An exposed hydrophobic patch bordered by charges poses a chemical problem: a binder has to cover the greasy side chains without leaving their polar neighbours stranded. The target here, ribosomal RNA small subunit methyltransferase F, offers such a site, with leucine and phenylalanine on a helix that also carries glutamate and arginine. The starting design is a helical minibinder of 63 residues. All structures and binding effects below come from computation, not experiment.

Target sequence: MIPIKVLNKNEKEKFVKQLSEQFGIKEVEGNIARFGKERIILYSAEISEKEIQTLDRFARVEGVGVYFAKFDEKTNDIRLSIEGTQLLKGQITKNIFELDEKQAEEWMMGQDLNITTGKKGFFVIKFKEDFLGTGKISENKISNFIPKSRRLKYKESPAIL

Starting binder: MLTLSEIAEKIVSGEIGDPGIQEKIEKNPRARELRREIYEAIRAGDKERVRKALFALLEELEK

Modelled complex:
């Protein structure tokens, strides 16, 4: 089991700088912790690295904080989770891709979108005022990373998930 | 995001954490005392009492 590592001041600054370059985000409040190779958790409780490592042995850290982001294994770009895009929606100003209603329905059901956009890379997905996580835009597709547990059966049922 | 007091309450109530925690607490008189201390500290709004009692409980359960 890989122990949870809390980002120190310099590591957090580097992480936030990358979020700024990708999405225009200027600050992230709270403590940022990395677990495993690529997953990023955000938590606000005033607890030390040793204390959160102890908590992780009794409760999964995902129950203590919020799954916030993930590093893409190939590019090392940051993908914000749905929760991450919602927490930071007031700061996101770059690399936003807006969906129409049909695309949003497909997106929230977990489907990739088969469209050609002329863009490439990681984009925050938006429908109207809602930020819906991150997609990877490639030549003919926007790849969907919404986990199966968060996918909607119907457009109007976000509270259940 | 959860505060430490909310985390502590969820652990001792069984809302989060390994399923065996509640059984371990019930079988251990000191663990039961520490659970009571957690609830009392939460009610008093005393964050440092919550921290001390929570981590003392977790250490007790690892014995």
């Amino acid at each position: 089991m890989i122990p949870i590592k809390v980002l120190n001041k310099n590591e957090k600054e580097k992480f936030v700088k990358q979020l700024s370059e990708q999405f225009g985000i200027k600050e992230v409040e709270g403590n940022i912790a990395r677990f495993g190779k690529e997953r990023i958790i955000l938590y606000s409780a005033e607890i030390s690295e040793k204390e959160i490592q102890t908590l992780d042995r009794f409760a999964r850290v995902e129950g203590v904080g919020v799954y916030f982001a993930k590093f893409d294994e190939k590019t090392n770009d940051i993908r914000l989770s749905i929760e991450g895009t919602q927490l930071l929606k007031g700061q996101i100003t770059k690399n936003i891709f807006e969906l129409d209603e049909k695309q949003a329905e497909e997106w929230m059901m977990g489907q990739d979108l088969n469209i050609t956009t002329g863009k490439k890379g990681f984009f925050v997905i938006k429908f109207k005022e809602d930020f819906l996580g991150t997609g990877k835009i490639s030549e003919n597709k926007i790849s969907n990373f919404i986990p199966k547990s968060r996918r909607l059966k119907y457009k109007e049922s976000p509270a259940i998930l | 995001m959860l505060t430490l007091s909310e985390i502590a309450e969820k652990i001792v109530s069984g809302e989060i954490g390994d399923p065996g925690i509640q059984e371990k607490i019930e079988k251990n008189p000191r663990a039961r005392e520490l659970r009571r201390e957690i609830y009392e500290a939460i009610r008093a709004g005393d964050k440092e009492r919550v921290r001390k009692a929570l981590f003392a409980l977790l250490e007790e359960l690892e014995k």

Mutations always refer to the binder. Each variant is built on, and compared with, the best design so far, the incumbent.

## A loop glycine and a salt bridge

What happens when G17I is combined with R51M? The binder's Gly17 grazes target Phe58 and Ala59, while its Arg51 forms a salt bridge with target Glu51 and a hydrogen bond to the Glu46 backbone. The variant ranks far worse, and the model cannot place it with confidence. Methionine cannot reproduce arginine's polar bonds, and isoleucine may restrict the loop, so either could be responsible.

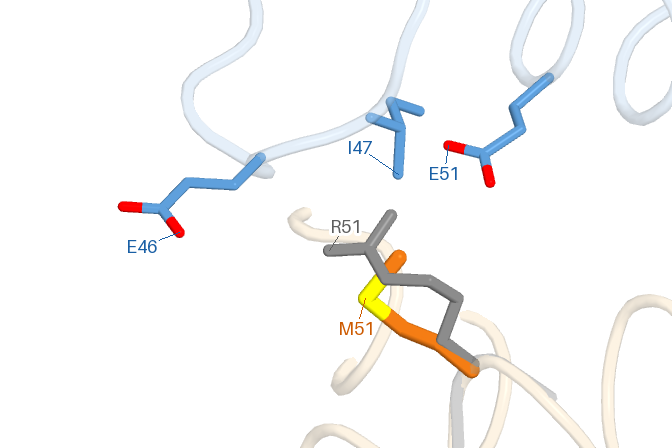
R51M overlaid on the incumbent's pose near target Glu46, Ile47 and Glu51, with the old side chain gray, the new one orange and target residues blue. In every panel, a dashed line is a polar contact in that particular model; the text goes by what most predictions agree on, which may be fewer bonds.

## A hydroxyl on the ring

How does G17E fare alongside F55Y? Gly17 sits at the interface's edge, whereas the binder's Phe55, in helix 4, rests against target Glu51, Thr54 and Leu55. Predicted affinity decreases. Tyr55 keeps those contacts and adds a hydrogen bond to the target's Glu51 backbone, while Glu17 remains peripheral. The contacts do not explain the decline.

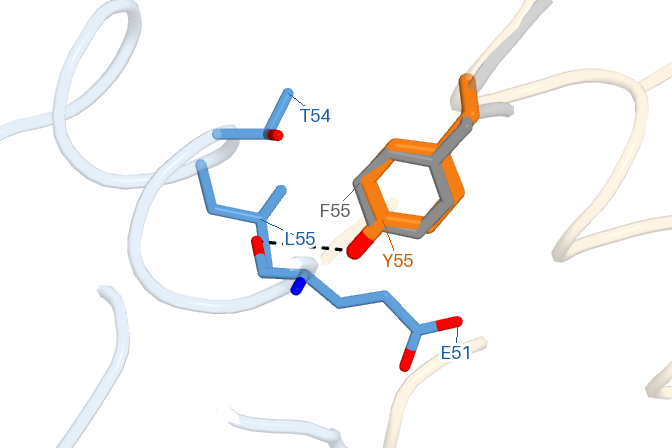
F55Y beside target Glu51, Thr54 and Leu55.

## Smaller hydrophobes

What do I21V and F55I do? Ile21, in the binder's helix 2, leans on target Phe58, and Phe55 covers target Glu51, Thr54 and Leu55. The pair scores below the incumbent. Val21 hardly reaches Phe58, and Ile55 holds only Glu51, suggesting that the smaller side chains leave too much uncovered.

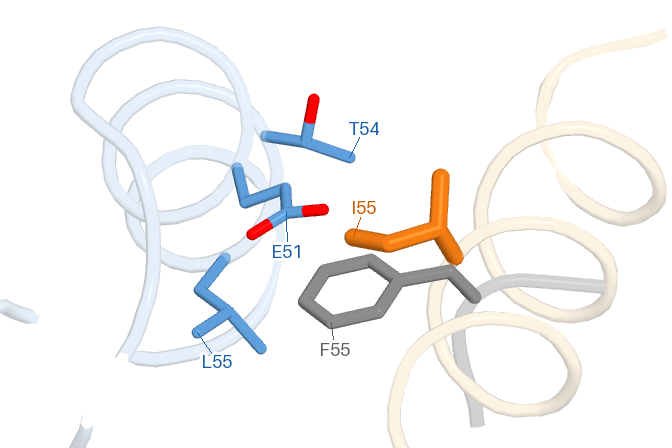
F55I with target Glu51, Thr54 and Leu55.

## The terminus and a larger ring

What follows from M1L with F55W? The binder's Met1 lies against target Leu42, Tyr43 and Ser44, and Phe55 against the target helix. The ranking is essentially unchanged, so the incumbent stays. Leu1 trades target Ser44 for Val66, and Trp55 retains Glu51 and Thr54 but loses Leu55. Both positions appear to accommodate another sizeable hydrophobe.

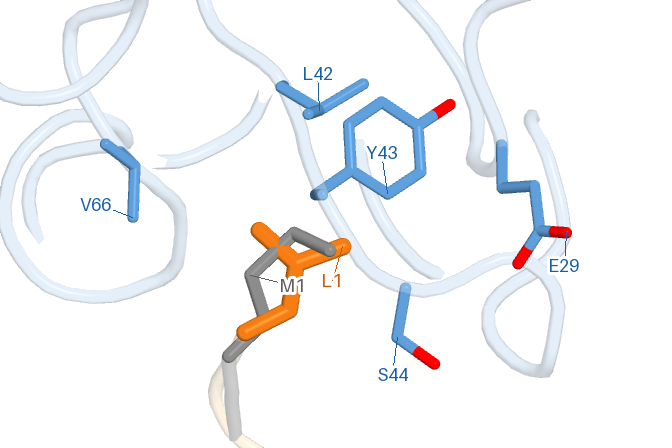
M1L near target Leu42, Tyr43, Ser44 and Val66.

## An aromatic in the loop

How does D18Y change the interface? The binder's Asp18, in the loop after helix 1, makes a backbone-to-backbone hydrogen bond with target Phe58. The mutation is predicted to boost binding, and the variant becomes the incumbent. Tyr18 preserves that bond and spreads across target Arg57, Phe58, Ala59 and Arg60. Its ring probably supplies packing surface that the short aspartate lacks.

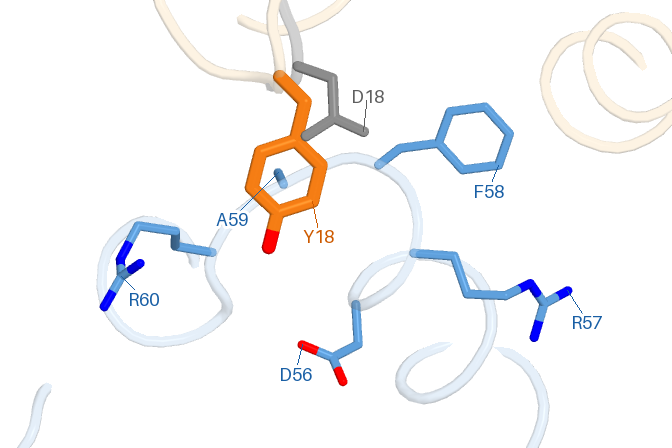
D18Y alongside target Asp56 through Arg60.

## Both salt bridges

What if R51Y and E62D arrive together? The binder's Arg51 pairs with target Glu51 and bonds to the Glu46 backbone, while its Glu62 pairs with target Arg57 and touches Phe58. The variant ranks about level and is not kept. Tyr51 hydrogen-bonds to and packs against Glu51, and Asp62 retains the glutamate's contacts. A neutral hydrogen bond may be able to stand in for the salt bridge at position 51.

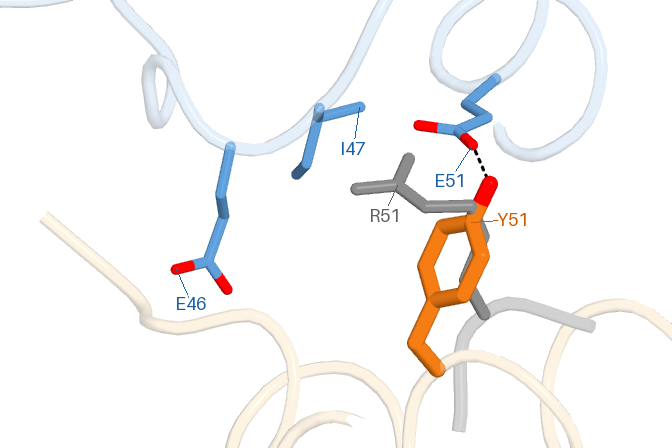
R51Y near target Glu46, Ile47 and Glu51.

## Isoleucine in two loops

What comes of L2I plus Y18I? The binder's Leu2 skims target Ser44, Ala45, Gly63 and Val64, and Tyr18 covers target Arg57 through Arg60. Predicted affinity holds roughly steady, leaving the incumbent in place. Ile2 stays marginal, and Ile18 keeps only the backbone bond and packing with Phe58. New contacts from binder Leu4 to target Glu46 and binder Ile16 to target Ala59 may compensate.

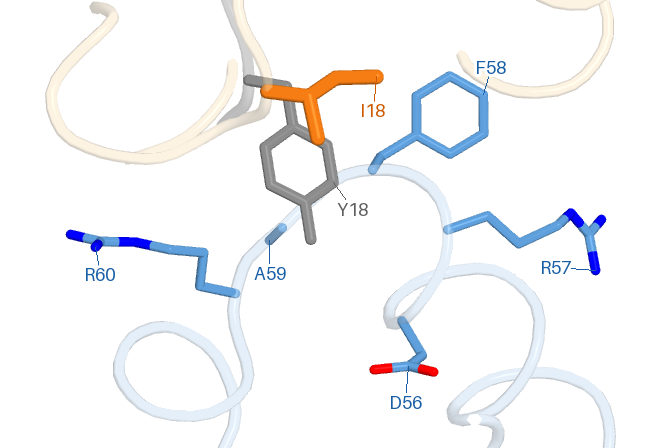
Y18I beside target Asp56 through Arg60.

## Polar replacements

How do M1R and L58N perform? Met1 contacts target Leu42, Tyr43 and Ser44, while the binder's Leu58, in helix 4, meets target Thr54, Leu55 and Phe58. By the model, this variant is less likely to bind. Arg1 keeps its packing and adds a hydrogen bond to the target's Glu29 backbone. Asn58 puts an amide against target Phe58, which binder Leu61 stops contacting. That polar intrusion is the likelier cost, though it is not isolated.

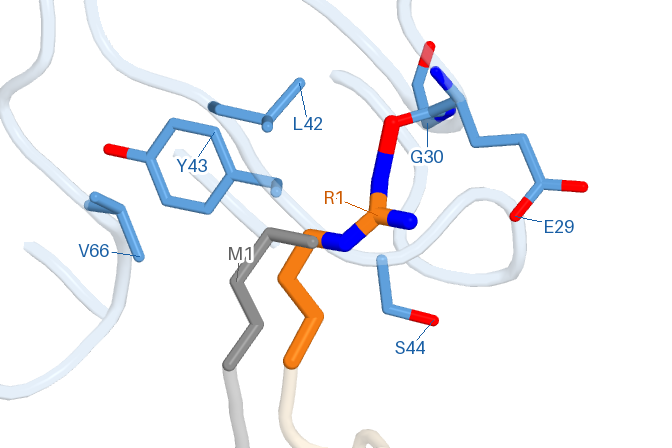
M1R near target Glu29, Leu42, Tyr43 and Ser44.

## An amide in helix 1

What is the effect of I7Q alone? The binder's Ile7 nestles against target Leu55 and Val64. Predicted affinity decreases sharply, and no reliable binding arrangement emerges. Glutamine would probably bury its amide among side chains that offer no hydrogen bonds, and it might also unsettle the binder's fold.

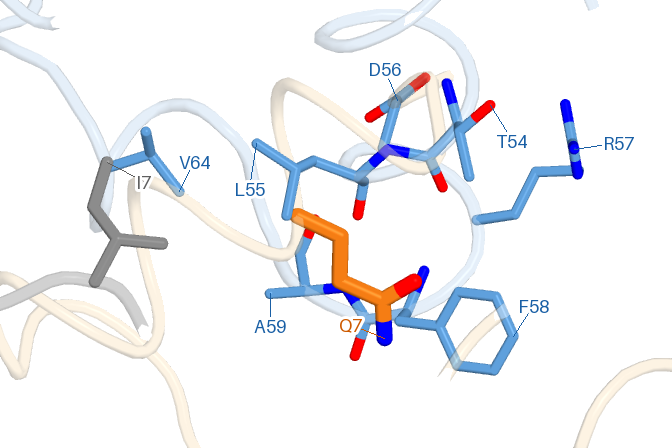
I7Q overlaid on the incumbent's pose near target Leu55, Phe58 and Val64.

## Moving charge along helix 4

Where does F55K with E62Y lead? Phe55 touches target Ile47, Glu51, Thr54 and Leu55, and Glu62 forms its salt bridge with target Arg57. The variant scores far below the incumbent, with its placement uncertain. Lysine may be a poor substitute for the ring despite the nearby glutamate, but the tyrosine could also contribute.

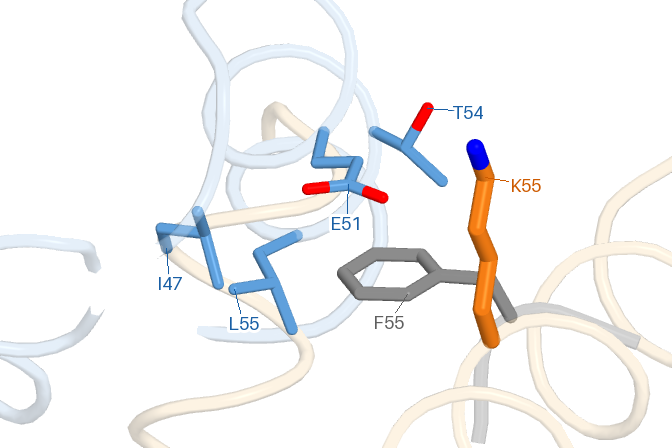
F55K overlaid on the incumbent's pose beside target Ile47, Glu51, Thr54 and Leu55.

## On and off the interface

What does E9F with I21L bring? The binder's Glu9, in helix 1, has no consistent target contact, and Ile21 lies against target Phe58. This pair ranks better and takes over as incumbent. Phe9 remains uninvolved, Leu21 still meets Phe58, and binder Ile16 picks up target Ala59, although Tyr18 loses Arg57, Ala59 and Arg60. Leucine may fit or support its helix better, but the contacts give no clear explanation and neither mutation is isolated.

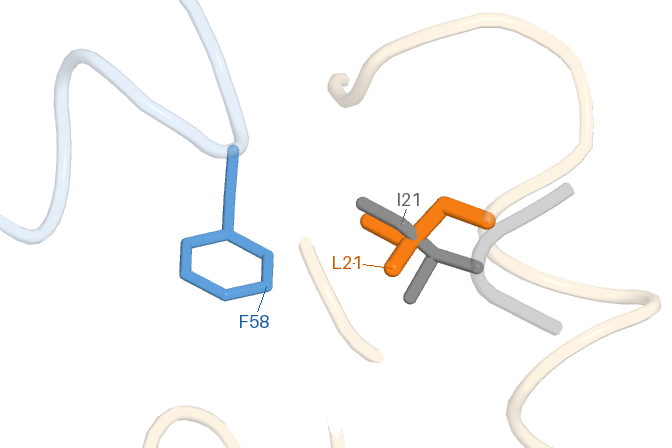
I21L next to target Phe58.

## Leucine to alanine

How does the design respond to L58A? The binder's Leu58 spans target Thr54 and Phe58. The mutation is predicted to diminish binding. Ala58 reaches only Phe58, and binder Glu62 loses its contact with that ring. Other contacts form nearby but apparently cannot replace the leucine's bulk.

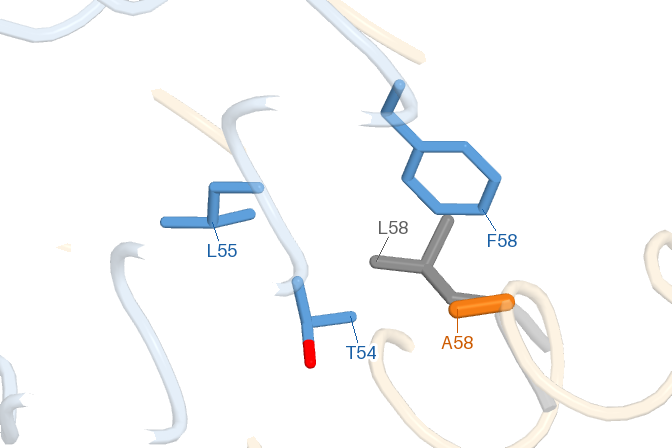
L58A with target Thr54, Leu55 and Phe58.

## Glutamate to methionine

What does E62M do by itself? Glu62 pairs with target Arg57 and touches Phe58. The ranking hardly moves, and the mutation is not kept. Met62 packs against both residues, while Tyr18 regains target Arg57 and Ala59 and bonds to the Asp56 backbone. Packing seems a fair exchange for this salt bridge.

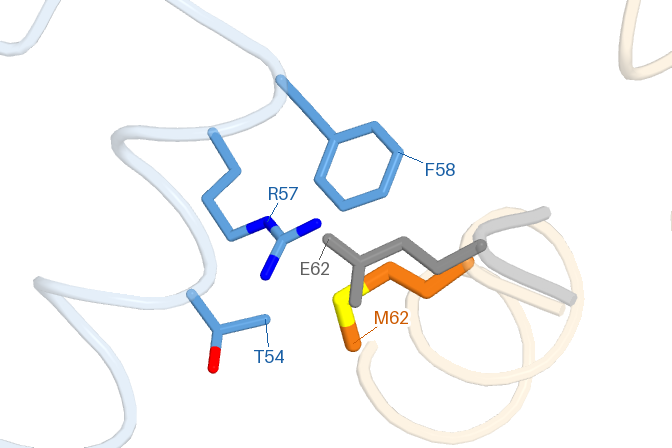
E62M near target Thr54, Arg57 and Phe58.

## Branching near the backbone

How does R51V combine with L58I? Arg51 bonds to target Glu51 and the Glu46 backbone, and Leu58 contacts target Thr54 and Phe58. The variant is much less likely to bind, by the model. Val51 only brushes Glu51, Ile58 keeps the leucine's partners, and Tyr18 loses its backbone bond to Phe58. Lost polar bonds may matter, as may adding two beta-branched residues, which suit helices less well.

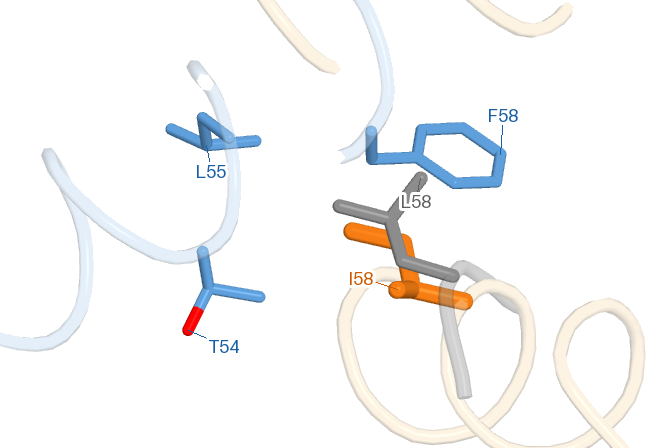
L58I beside target Thr54, Leu55 and Phe58.

## Arginine in helix 2

What happens when K24R accompanies E62M? The binder's Lys24 makes no lasting target contact, and Glu62 pairs with target Arg57. The variant scores above the incumbent and replaces it. Arg24 just grazes target Phe58, while Met62 and Tyr18 make the contacts seen with E62M alone. Since that mutation was neutral, the gain points to Arg24, alone or together with Met62, though its faint contact explains little.

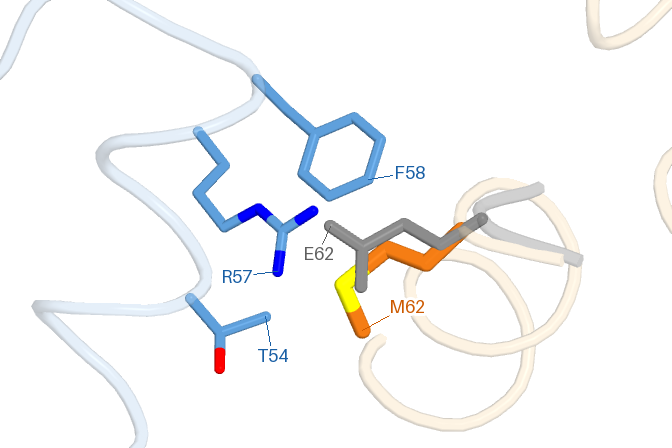
E62M, here paired with K24R, near target Thr54, Arg57 and Phe58.

## Valine near the terminus

What difference does L2V make? Leu2 lightly touches target Ser44, Gly63 and Val64. Predicted affinity decreases. Val2 skims target Ser44, Val64, Gly65 and Val66, and binder Arg51 loses its packing against target Glu51. The smaller residue may shift how the binder sits, but the cause is unclear.

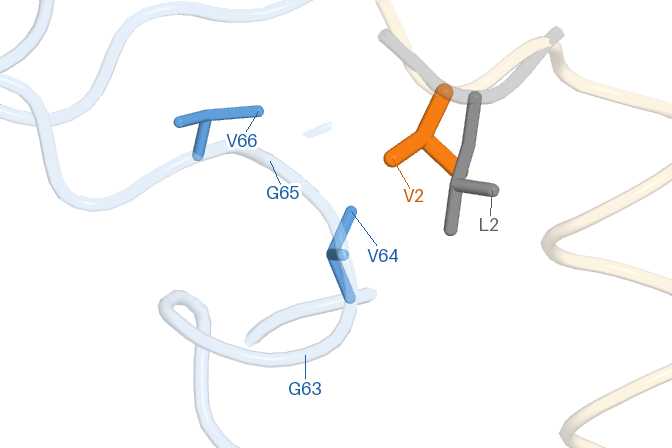
L2V near target Gly63, Val64, Gly65 and Val66.

## Around the target's phenylalanine

What results from Y18L with L58V? Tyr18 covers target Arg57 through Arg60 and bonds to the Asp56 and Phe58 backbones, while Leu58 meets target Thr54 and Phe58. Together they are predicted to diminish binding greatly. Leu18 keeps only its Phe58 interactions, and Val58 retains its partners with less bulk. Because the earlier variant with Ile18 held level, position 58 may bear much of the cost.

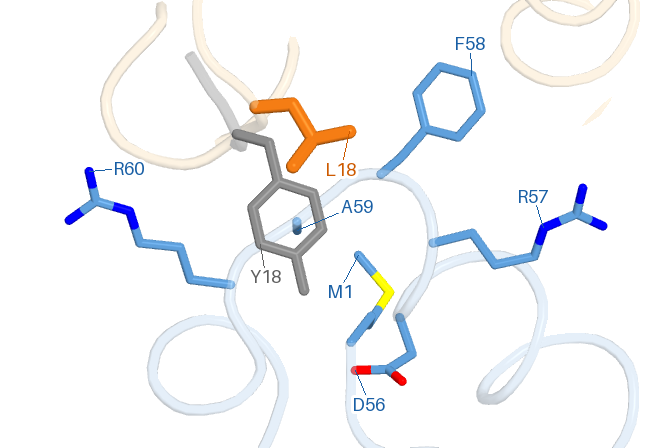
Y18L alongside target Asp56 through Arg60.

## A lysine at the edge

What does K47N change? The binder's Lys47, in helix 4, makes glancing contact with target Glu46. The variant ranks about the same and is set aside. Asn47 has no regular target partner, suggesting that the lysine contributes little.

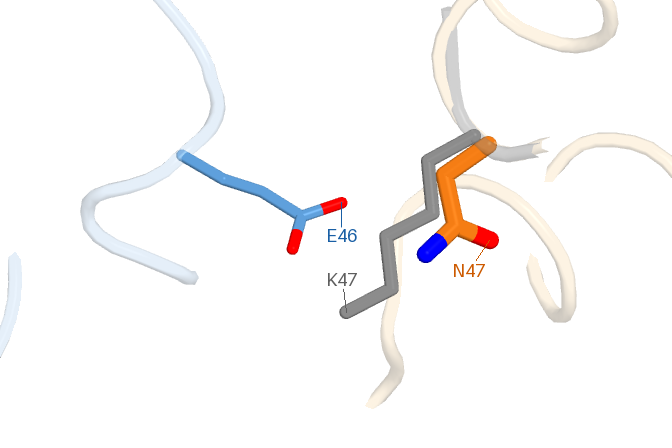
K47N near target Glu46.

## Relocating a positive charge

What happens with R51L and F55K together? Arg51 bonds to target Glu51 and the Glu46 backbone, and Phe55 covers target Glu51, Thr54 and Leu55. The variant ranks far worse. Leu51 touches Glu51 without the polar bonds, and Lys55 scarcely reaches Thr54 and forms no replacement salt bridge. Losing polar anchoring and aromatic packing together probably explains the drop.

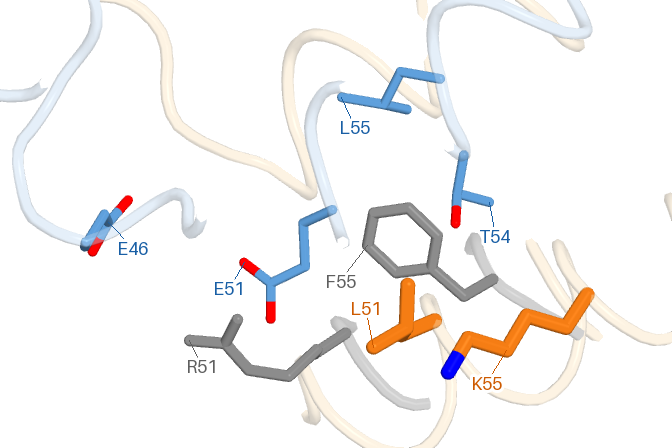
R51L and F55K near target Glu46, Glu51, Thr54 and Leu55.

## What this target wants

The best design carries E9F, D18Y, I21L, K24R and E62M. It ranks far better than the start, with a confidently predicted interface.

Final binder: MLTLSEIAFKIVSGEIGYPGLQERIEKNPRARELRREIYEAIRAGDKERVRKALFALLEELMK

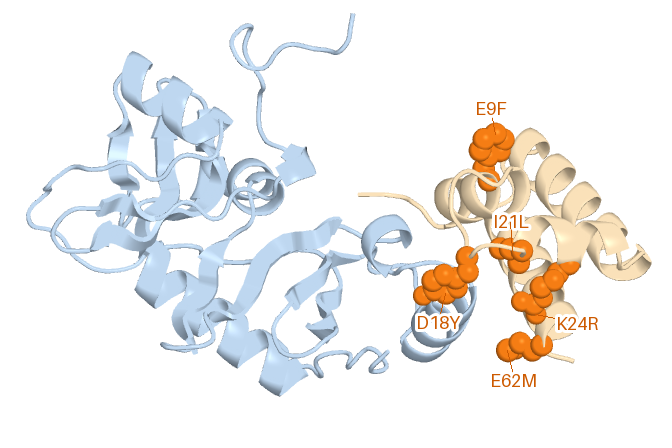
The final complex, with the target pale blue, the binder pale orange and side chains that differ from the start shown as orange spheres.

The predictions favor surrounding target Phe58 with hydrophobic side chains, here the binder's Tyr18, Leu21, Leu58, Leu61 and Met62. Tyrosine at 18 improves on aspartate while keeping the backbone hydrogen bond. Leucine is preferred at 58: every variant replacing it ranks worse, although only alanine is tested alone. Position 62 accepts an acid or methionine, and Arg24 appears helpful alongside the latter.

Further along the site, the model favors hydrophobic Ile7 against target Leu55 and Val64, with binder Met1 and Leu4 covering the stretch from target Leu42 to Ile47. Position 55 seems to want a nonpolar aromatic, phenylalanine or tryptophan, and position 51 a side chain that can bond to target Glu51, arginine or tyrosine. Both of those preferences rest on paired mutations.

The predictions argue against glutamine at 7, lysine at 55, purely nonpolar residues at 51, and smaller side chains at 2 or 58. Overall, they favor full hydrophobic coverage of the target helix, with a polar partner kept for its Glu51.